Interviewer: Let's start with the two chains. The target is an FGGY family carbohydrate kinase from Gammaproteobacteria, possibly one domain of it: DKHDQVAAIGITNQRETTLVWDAASGDLIHPAIVWQDRRTADYCAELKAAGHEANVSARTGLLIDPYFSATKLRWILDNVPGARQRAERGELRFGTVDCFLLWRLTGGRSHRTDATNASRTLLFNIHSQDWDEELLALFEIPRSLLPEVLDCAAEFGVSEPSLLGAAIPVLGMAGDQQAALIGQ
The binder is a nanobody, numbered straight along the chain, and this starting design is our first reference: QVQLVESGGGLVQAGGSLRLSCAASGFTFRLYIMGWYRQAPGKEREFVAAIALGGYITYYADSVKGRFTISRDNAKNTVYLQMNSLKPEDTAVYYCAVNTNLGNLRGGGYDYWGQGTQVTVSS

The predicted pose of the binder on its target:
Amino acid sequence: DKHDQVAAIGITNQRETTLVWDAASGDLIHPAIVWQDRRTADYCAELKAAGHEANVSARTGLLIDPYFSATKLRWILDNVPGARQRAERGELRFGTVDCFLLWRLTGGRSHRTDATNASRTLLFNIHSQDWDEELLALFEIPRSLLPEVLDCAAEFGVSEPSLLGAAIPVLGMAGDQQAALIGQ
Amino acid sequence: QVQLVESGGGLVQAGGSLRLSCAASGFTFRLYIMGWYRQAPGKEREFVAAIALGGYITYYADSVKGRFTISRDNAKNTVYLQMNSLKPEDTAVYYCAVNTNLGNLRGGGYDYWGQGTQVTVSS
Repeated sequence: DKHDQVAAIGITNQRETTLVWDAASGDLIHPAIVWQDRRTADYCAELKAAGHEANVSARTGLLIDPYFSATKLRWILDNVPGARQRAERGELRFGTVDCFLLWRLTGGRSHRTDATNASRTLLFNIHSQDWDEELLALFEIPRSLLPEVLDCAAEFGVSEPSLLGAAIPVLGMAGDQQAALIGQ
Repeated sequence: QVQLVESGGGLVQAGGSLRLSCAASGFTFRLYIMGWYRQAPGKEREFVAAIALGGYITYYADSVKGRFTISRDNAKNTVYLQMNSLKPEDTAVYYCAVNTNLGNLRGGGYDYWGQGTQVTVSS
């Protein structure tokens, strides 16, 4: 009824929050790790002392800092029992909140994010506009965890009818800073 | 000073196996990506394998996938290359290398190299 009148869905969120979930059930394997969490500060300091920050920054435009997703994702893989093995078997998914909402909304059919969220992960090369193999090797992040990266206006997926009463396309996604700027 | 010393090369019959070792010193070994390259007479040096800091992620040239296994022991500052089902085409000098500047993992991204160890596979 009213669902037949909805043309499209857009998603926006705070960036950098790290979520890892089971690809079959959608259950998080660890509570979300928010941007304020500094648990990986010593790890970041080691990588900087080894001289990696300049090359990471050249690829990402970011500093090596606990603020961004890569080190928190690494922490989950290192500290949640069995997580790395499950990731290597393709049983886990990673995303920021936008990505997880999309995944849930589409019944698990779409694992995608936009470039404004991906660029805050420390895993995304801002020049090639894709996940960076060298960064994935540095942080030891299996590619199977990562969503597909699309432009902010793109076909992200279609909502699961049992959730919203209709199959509604998701055609937009942006970080909260970009979405807030547009809304002014 | 960065030092990389390869060992374990030698003469082996086709179908045989060898295990190469590379002892590293002069840097914090566990914080860097390590690689193996090889160079046959008259050819360019080519990528063989790479291994990430904790050993969880590995990379291989198509020509060696399924036959070669790279590994590392961060407590011993050593990287290994287990070479099985060897072919005459595998004959080369094998070099250990370290990628200190986050360069191309499969190309010319490695900045320090060992002296190499000869592997000869007889038909």
Where do they meet?

Designer: On a stretch of target helices, plus a short loop at E140, I141 and P142. The target offers small greasy spots at A50, A137 and L138, many acids, including E46, D78, E133, E134 and E140, and two arginines, R74 and R84. All three binder loops take part. In CDR1, R30 pairs with the target's E46, while L31 and Y32 sit on A50. CDR2 covers A137, L138 and E140. CDR3 reaches N55, E133 and E134. These structures and outcomes are all model predictions, so experiments could show something different. Each mutant is compared with the reference, which is replaced only by a mutant predicted to bind better.

Interviewer: Briefly: N101E + R106H and binding?

Designer: Impairs it, and sharply, by prediction. Both changes are in CDR3. N101's backbone hydrogen-bonds to the target's N55, and E101 keeps only a marginal contact there. R106 forms a salt bridge with the target's E133, while H106 finds no steady partner. A likely reason is charge: the mutant gives up a positive group and adds a negative one near an acidic surface.

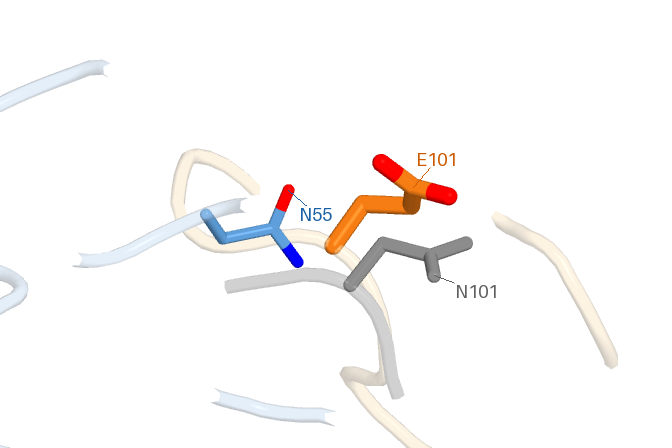
Close-up of N101E beside the target's N55, with the old side chain gray, the new one orange and the target's residue blue. Throughout, dashed lines are the polar contacts of just the one model drawn; the text goes by what most predictions agree on, which may be fewer bonds.

Interviewer: I'd welcome your opinion on whether L53Q + I57Y pushes the affinity of the binder up or down.

Designer: Down, a long way, in the model. Both positions are in CDR2. L53 packs against the target's L138, whereas Q53 hydrogen-bonds to that residue's backbone. Y57 keeps I57's contacts with E140 and I141 and adds L136 and A137. Meanwhile the binder's Y59 loses E133 and A137, and A52 loses A137. Perhaps polar glutamine suits greasy L138 poorly, but the two changes can't be separated.

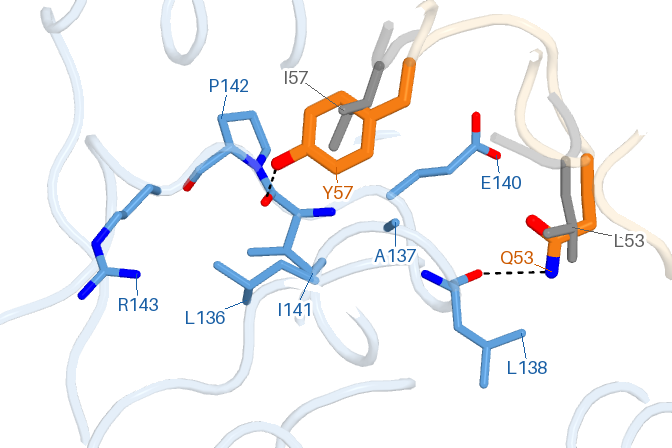
Close-up of L53Q and I57Y with target residues L136, A137, L138, E140 and I141.

Interviewer: Assess whether G54R + Y59G damages binding to the target.

Designer: It does; predicted binding suffers badly. In CDR2, G54 has only a backbone hydrogen bond to the target's E140. R54 keeps that and adds salt bridges to D78 and E140, though it also sits near two like charges, R74 and R84. Y59 packs on E133 and A137, and G59 touches nothing steadily. The binder's R106 also loses its salt bridge with E133. Glycine has no side chain to replace the tyrosine's packing, which may outweigh what R54 gains.

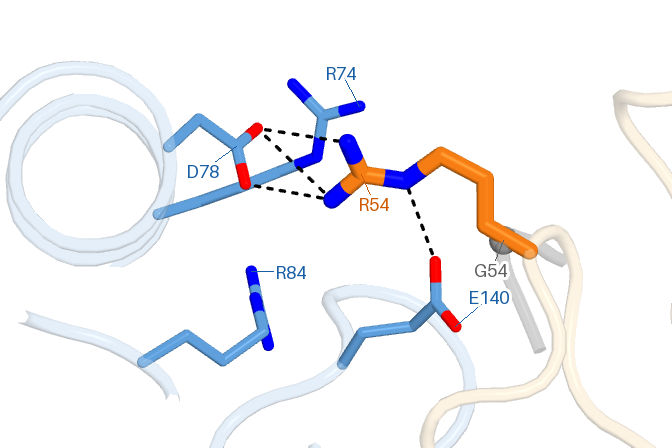
Close-up of G54R with target residues R74, D78, R84 and E140.

Interviewer: If L31Q + Y32S were adopted, would it be worth keeping for binding purposes?

Designer: No, predicted binding declines steeply with it. In CDR1, L31 packs on the target's A50, and its backbone hydrogen-bonds to H52. Y32 packs on both residues, and its side chain hydrogen-bonds to A50's backbone. For the mutant, the model finds no placement it can trust, so there are no new contacts to read. Two smaller or more polar side chains probably give this patch too little to hold.

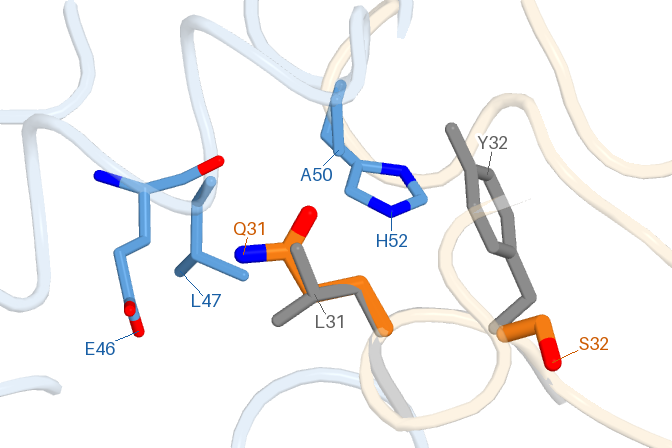
Close-up of L31Q and Y32S, laid onto the earlier design's pose, with target residues E46, L47, A50 and H52.

Interviewer: Briefly: N101E + N104R and binding?

Designer: Impairs it, again by a large predicted margin. In CDR3, N101 has its backbone bond to the target's N55, and N104 only grazes E134. The mutant's placement is unreliable, so we can't say whether R104 reaches an acid. E101 has now appeared in two sharply weaker mutants, each time with a different partner. A negative charge here probably sits badly with the target's acids.

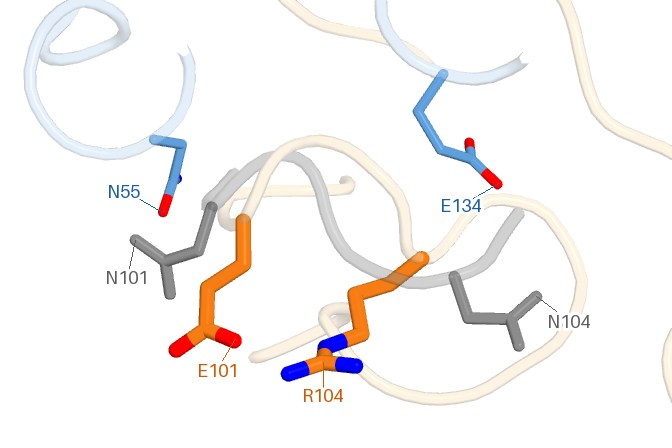
Close-up of N101E and N104R, with target residues N55 and E134.

Interviewer: I'd welcome your opinion on whether I57V + G103A pushes the affinity of the binder up or down.

Designer: Down, plainly, though the model doesn't show a collapse. I57, in CDR2, packs on the target's E140 and I141. V57 keeps E140, adds a backbone hydrogen bond to it, and loses I141. In CDR3, residue 103 stays at the edge of R59 and E134 either way. Valine is smaller than isoleucine, so lost greasy contact is a reasonable guess.

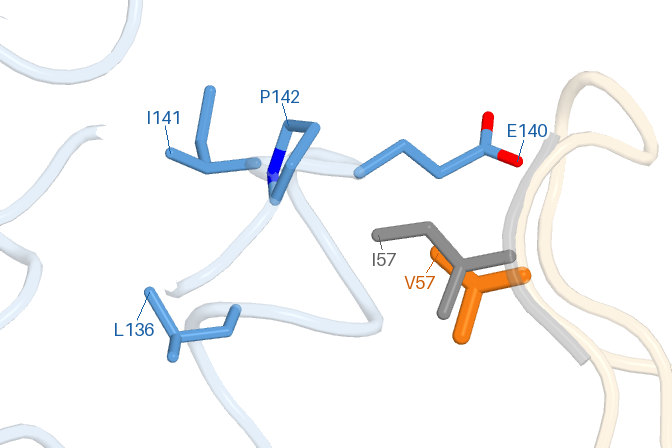
Close-up of I57V with target residues L136, E140, I141 and P142.

Interviewer: Assess whether N101S + L105I damages binding to the target.

Designer: It doesn't; binding improves clearly in the prediction, and this mutant becomes the reference. Both changes are in CDR3. S101 keeps the backbone hydrogen bond to the target's N55, as a backbone contact can survive a new side chain. I105 keeps L105's packing on E133 and E134 and its backbone bond to E134. The only listed difference is a loss, I33's packing on A137, so the contacts don't explain the gain.

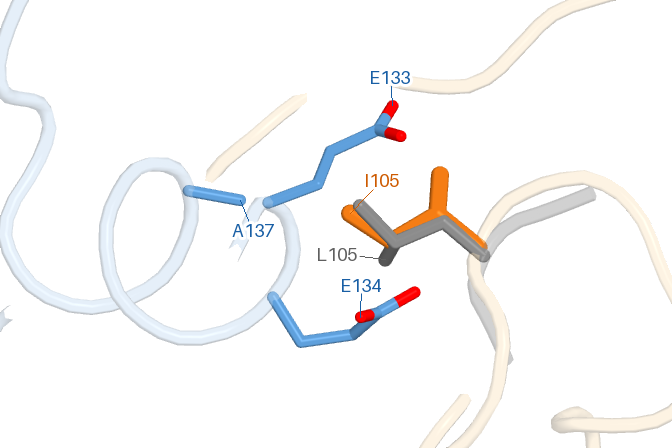
Close-up of L105I with target residues E133, E134 and A137.

Interviewer: If S101N + R106F were adopted, would it be worth keeping for binding purposes?

Designer: No, predicted binding declines heavily with it. N101 restores the starting residue and still hydrogen-bonds to the target's N55. F106 loses R106's salt bridge with E133 and gains no steady contact, and the binder's Y59 also stops packing on E133. An uncharged phenylalanine can't pair with that acid, which is the likelier problem.

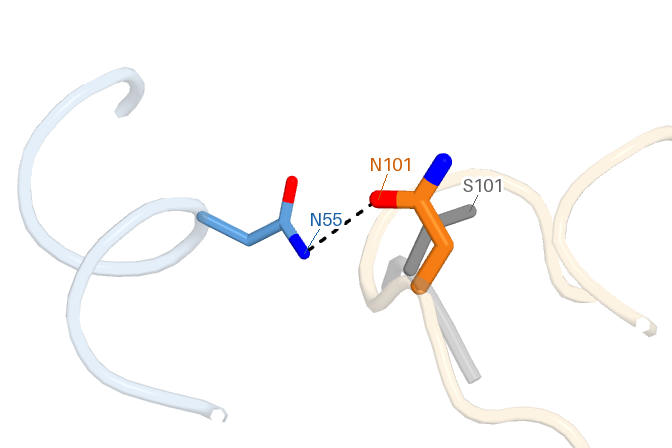
Close-up of S101N beside the target's N55.

Interviewer: Briefly: I57T + R106Y and binding?

Designer: Impairs it, plainly, according to the model. T57 has a backbone hydrogen bond to the target's E140 but loses I57's packing on E140 and I141. Y106 loses the salt bridge with E133 and settles on nothing. Threonine is less greasy and tyrosine has no positive charge, so either change could contribute.

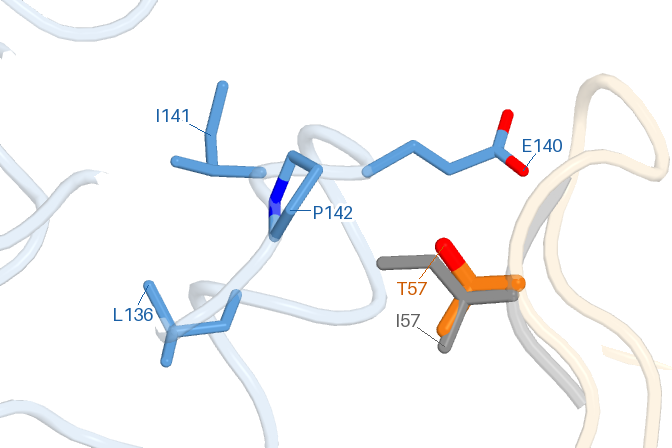
Close-up of I57T with target residues L136, E140, I141 and P142.

Interviewer: I'd welcome your opinion on whether Y32W + Y56S pushes the affinity of the binder up or down.

Designer: Down, and far down, in the prediction. W32 still packs on the target's A50 and H52 but loses the side-chain hydrogen bond to A50's backbone. In CDR2, S56 swaps Y56's packing on E140 for a hydrogen bond, and still touches R84. Serine offers much less surface than tyrosine, a possible reason, though the tryptophan may matter too.

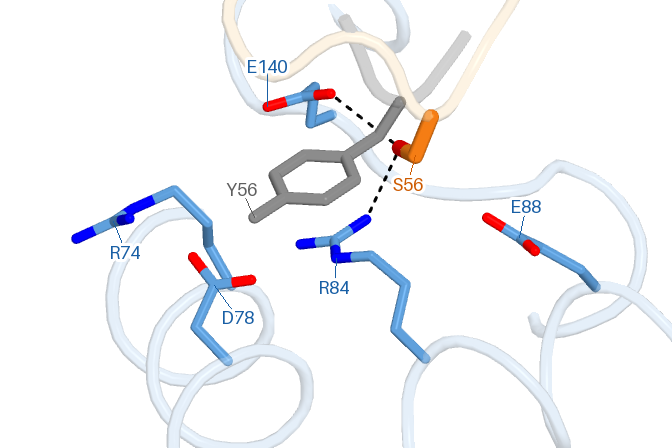
Close-up of Y56S with target residues R74, D78, R84, E88 and E140.

Interviewer: Assess whether G54R + T100V damages binding to the target.

Designer: It doesn't; binding plainly improves in the model, and the reference now carries both changes as well as S101 and I105. R54 forms salt bridges with the target's D78 and E140, despite R74 and R84 nearby. V100, in CDR3, only brushes H52 and N55. The binder's I33 regains A137, while Y56 loses E140. The arginine's new charge pairs are the likelier source of the gain, but V100 can't be ruled out.

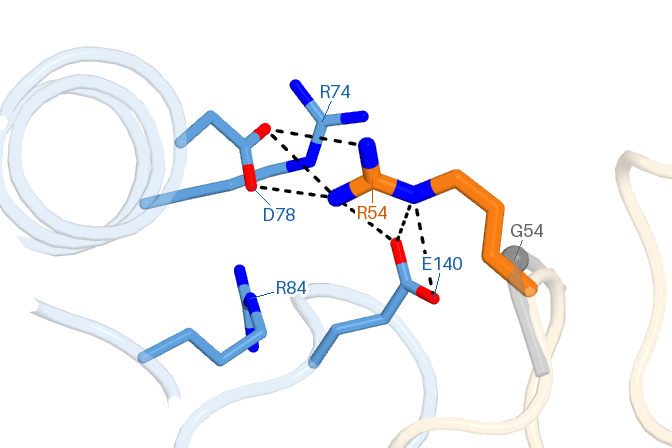
Close-up of G54R with target residues R74, D78, R84 and E140.

Interviewer: If Y32G + V100L were adopted, would it be worth keeping for binding purposes?

Designer: No, predicted binding declines with it. G32 has no steady contact where Y32 held the target's A50 and H52. L100 still only skims H52. Nearby, R30 loses its salt bridge with E46, and L31 stops packing on E46 and A50. Removing a large aromatic side chain probably loosens this end of the interface.

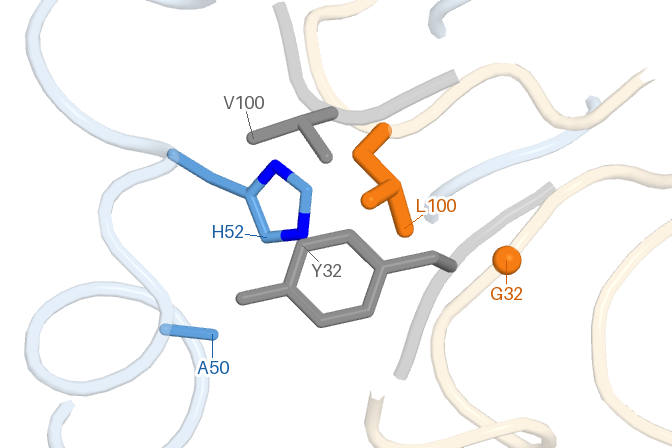
Close-up of Y32G and V100L with target residues A50 and H52.

Interviewer: Briefly: L53I + Y56I and binding?

Designer: Impairs it, severely, by prediction. I53 packs on the target's E140 instead of L138, so a greasy pairing is lost, which may be the reason. I56 still packs on R84, as Y56 did, so the contacts don't show what that change costs.

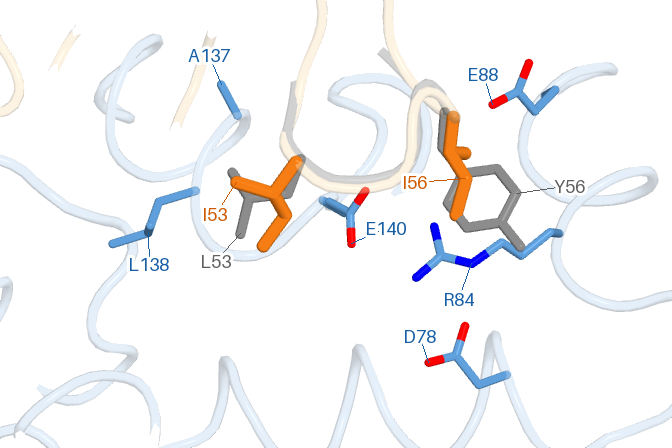
Close-up of L53I and Y56I with target residues R84, A137, L138 and E140.

Interviewer: I'd welcome your opinion on whether A52I + R54G pushes the affinity of the binder up or down.

Designer: Down, by a large predicted margin. A52 packs on the target's A137 and E140, and R54 has its salt bridges to D78 and E140. The mutant has no dependable placement, so its contacts can't be read. G54 removes a useful charge, and I52 may be too bulky for a spot that holds alanine.

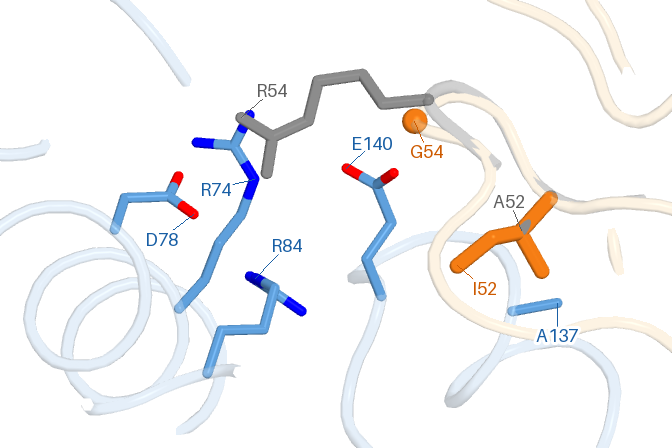
Close-up of A52I and R54G, laid onto the earlier design's pose, with target residues R74, D78, R84, A137 and E140.

Interviewer: Assess whether Y59F + S101K damages binding to the target.

Designer: It doesn't; predicted binding is stable, and the reference stays as it is. F59 loses Y59's side-chain hydrogen bond to the backbone of the target's E133 but still packs on E133 and A137. K101 keeps the backbone bond to N55. The shared aromatic ring probably preserves most of what matters at 59.

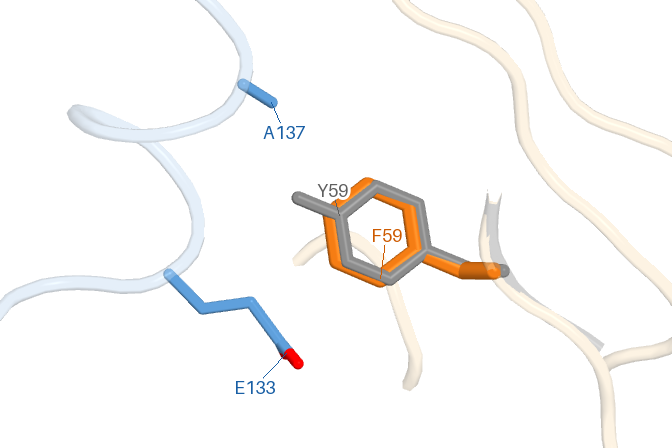
Close-up of Y59F with target residues E133 and A137.

Interviewer: If R30Y + Y56F were adopted, would it be worth keeping for binding purposes?

Designer: No, binding plainly declines with it in the model. Y30 replaces R30's salt bridge to the target's E46 with a hydrogen bond and packing. F56 keeps R84 and adds E140. Losing a positive charge opposite an acid is the likelier cost.

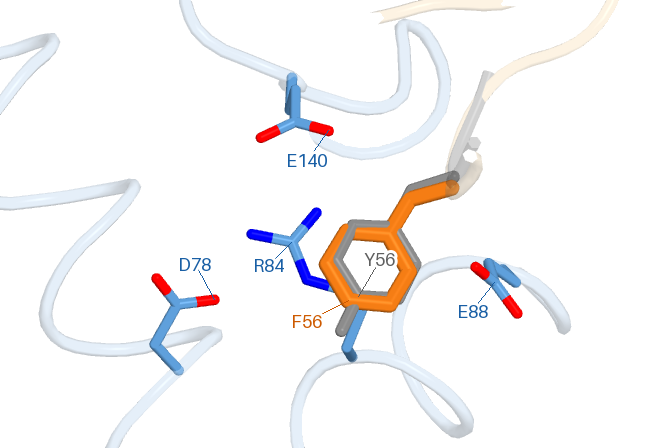
Close-up of Y56F with target residues D78, R84, E88 and E140.

Interviewer: Which design stands as the best, then?

Designer: The reference carrying G54R + T100V + N101S + L105I, predicted to bind far better than the starting design: QVQLVESGGGLVQAGGSLRLSCAASGFTFRLYIMGWYRQAPGKEREFVAAIALRGYITYYADSVKGRFTISRDNAKNTVYLQMNSLKPEDTAVYYCAVNVSLGNIRGGGYDYWGQGTQVTVSS

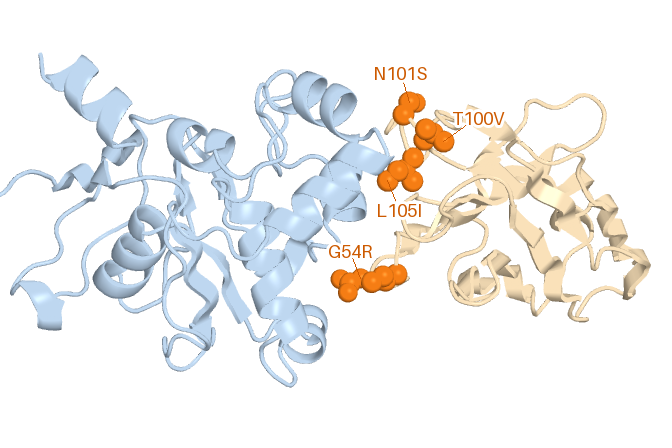
The whole final complex, with the target pale blue, the binder pale orange and the side chains that differ from the start as orange spheres.

Interviewer: What does this target want from a binder?

Designer: The predictions favor positive charge facing its acids: R30 toward E46, R54 toward D78 and E140, and R106 toward E133. Histidine, phenylalanine and tyrosine at 106 all lose that salt bridge, and all appear in weaker mutants. R54 isn't enough alone, since it also appears in the poor mutant with G59.

They also favor greasy side chains of the right size: L53 on L138, I57 on E140 and I141, and small A52 by A137. Keep Y32 on A50 and H52, and an aromatic at 59. Y56 looks worth keeping too, though its replacements all still touch R84, so contacts don't say why. At 101, serine serves well and lysine seems tolerated, but glutamate is best avoided. I105 and V100 belong to the best design, with their own shares unproven. Most of these changes came in pairs, so treat each lesson as a lead, not a rule.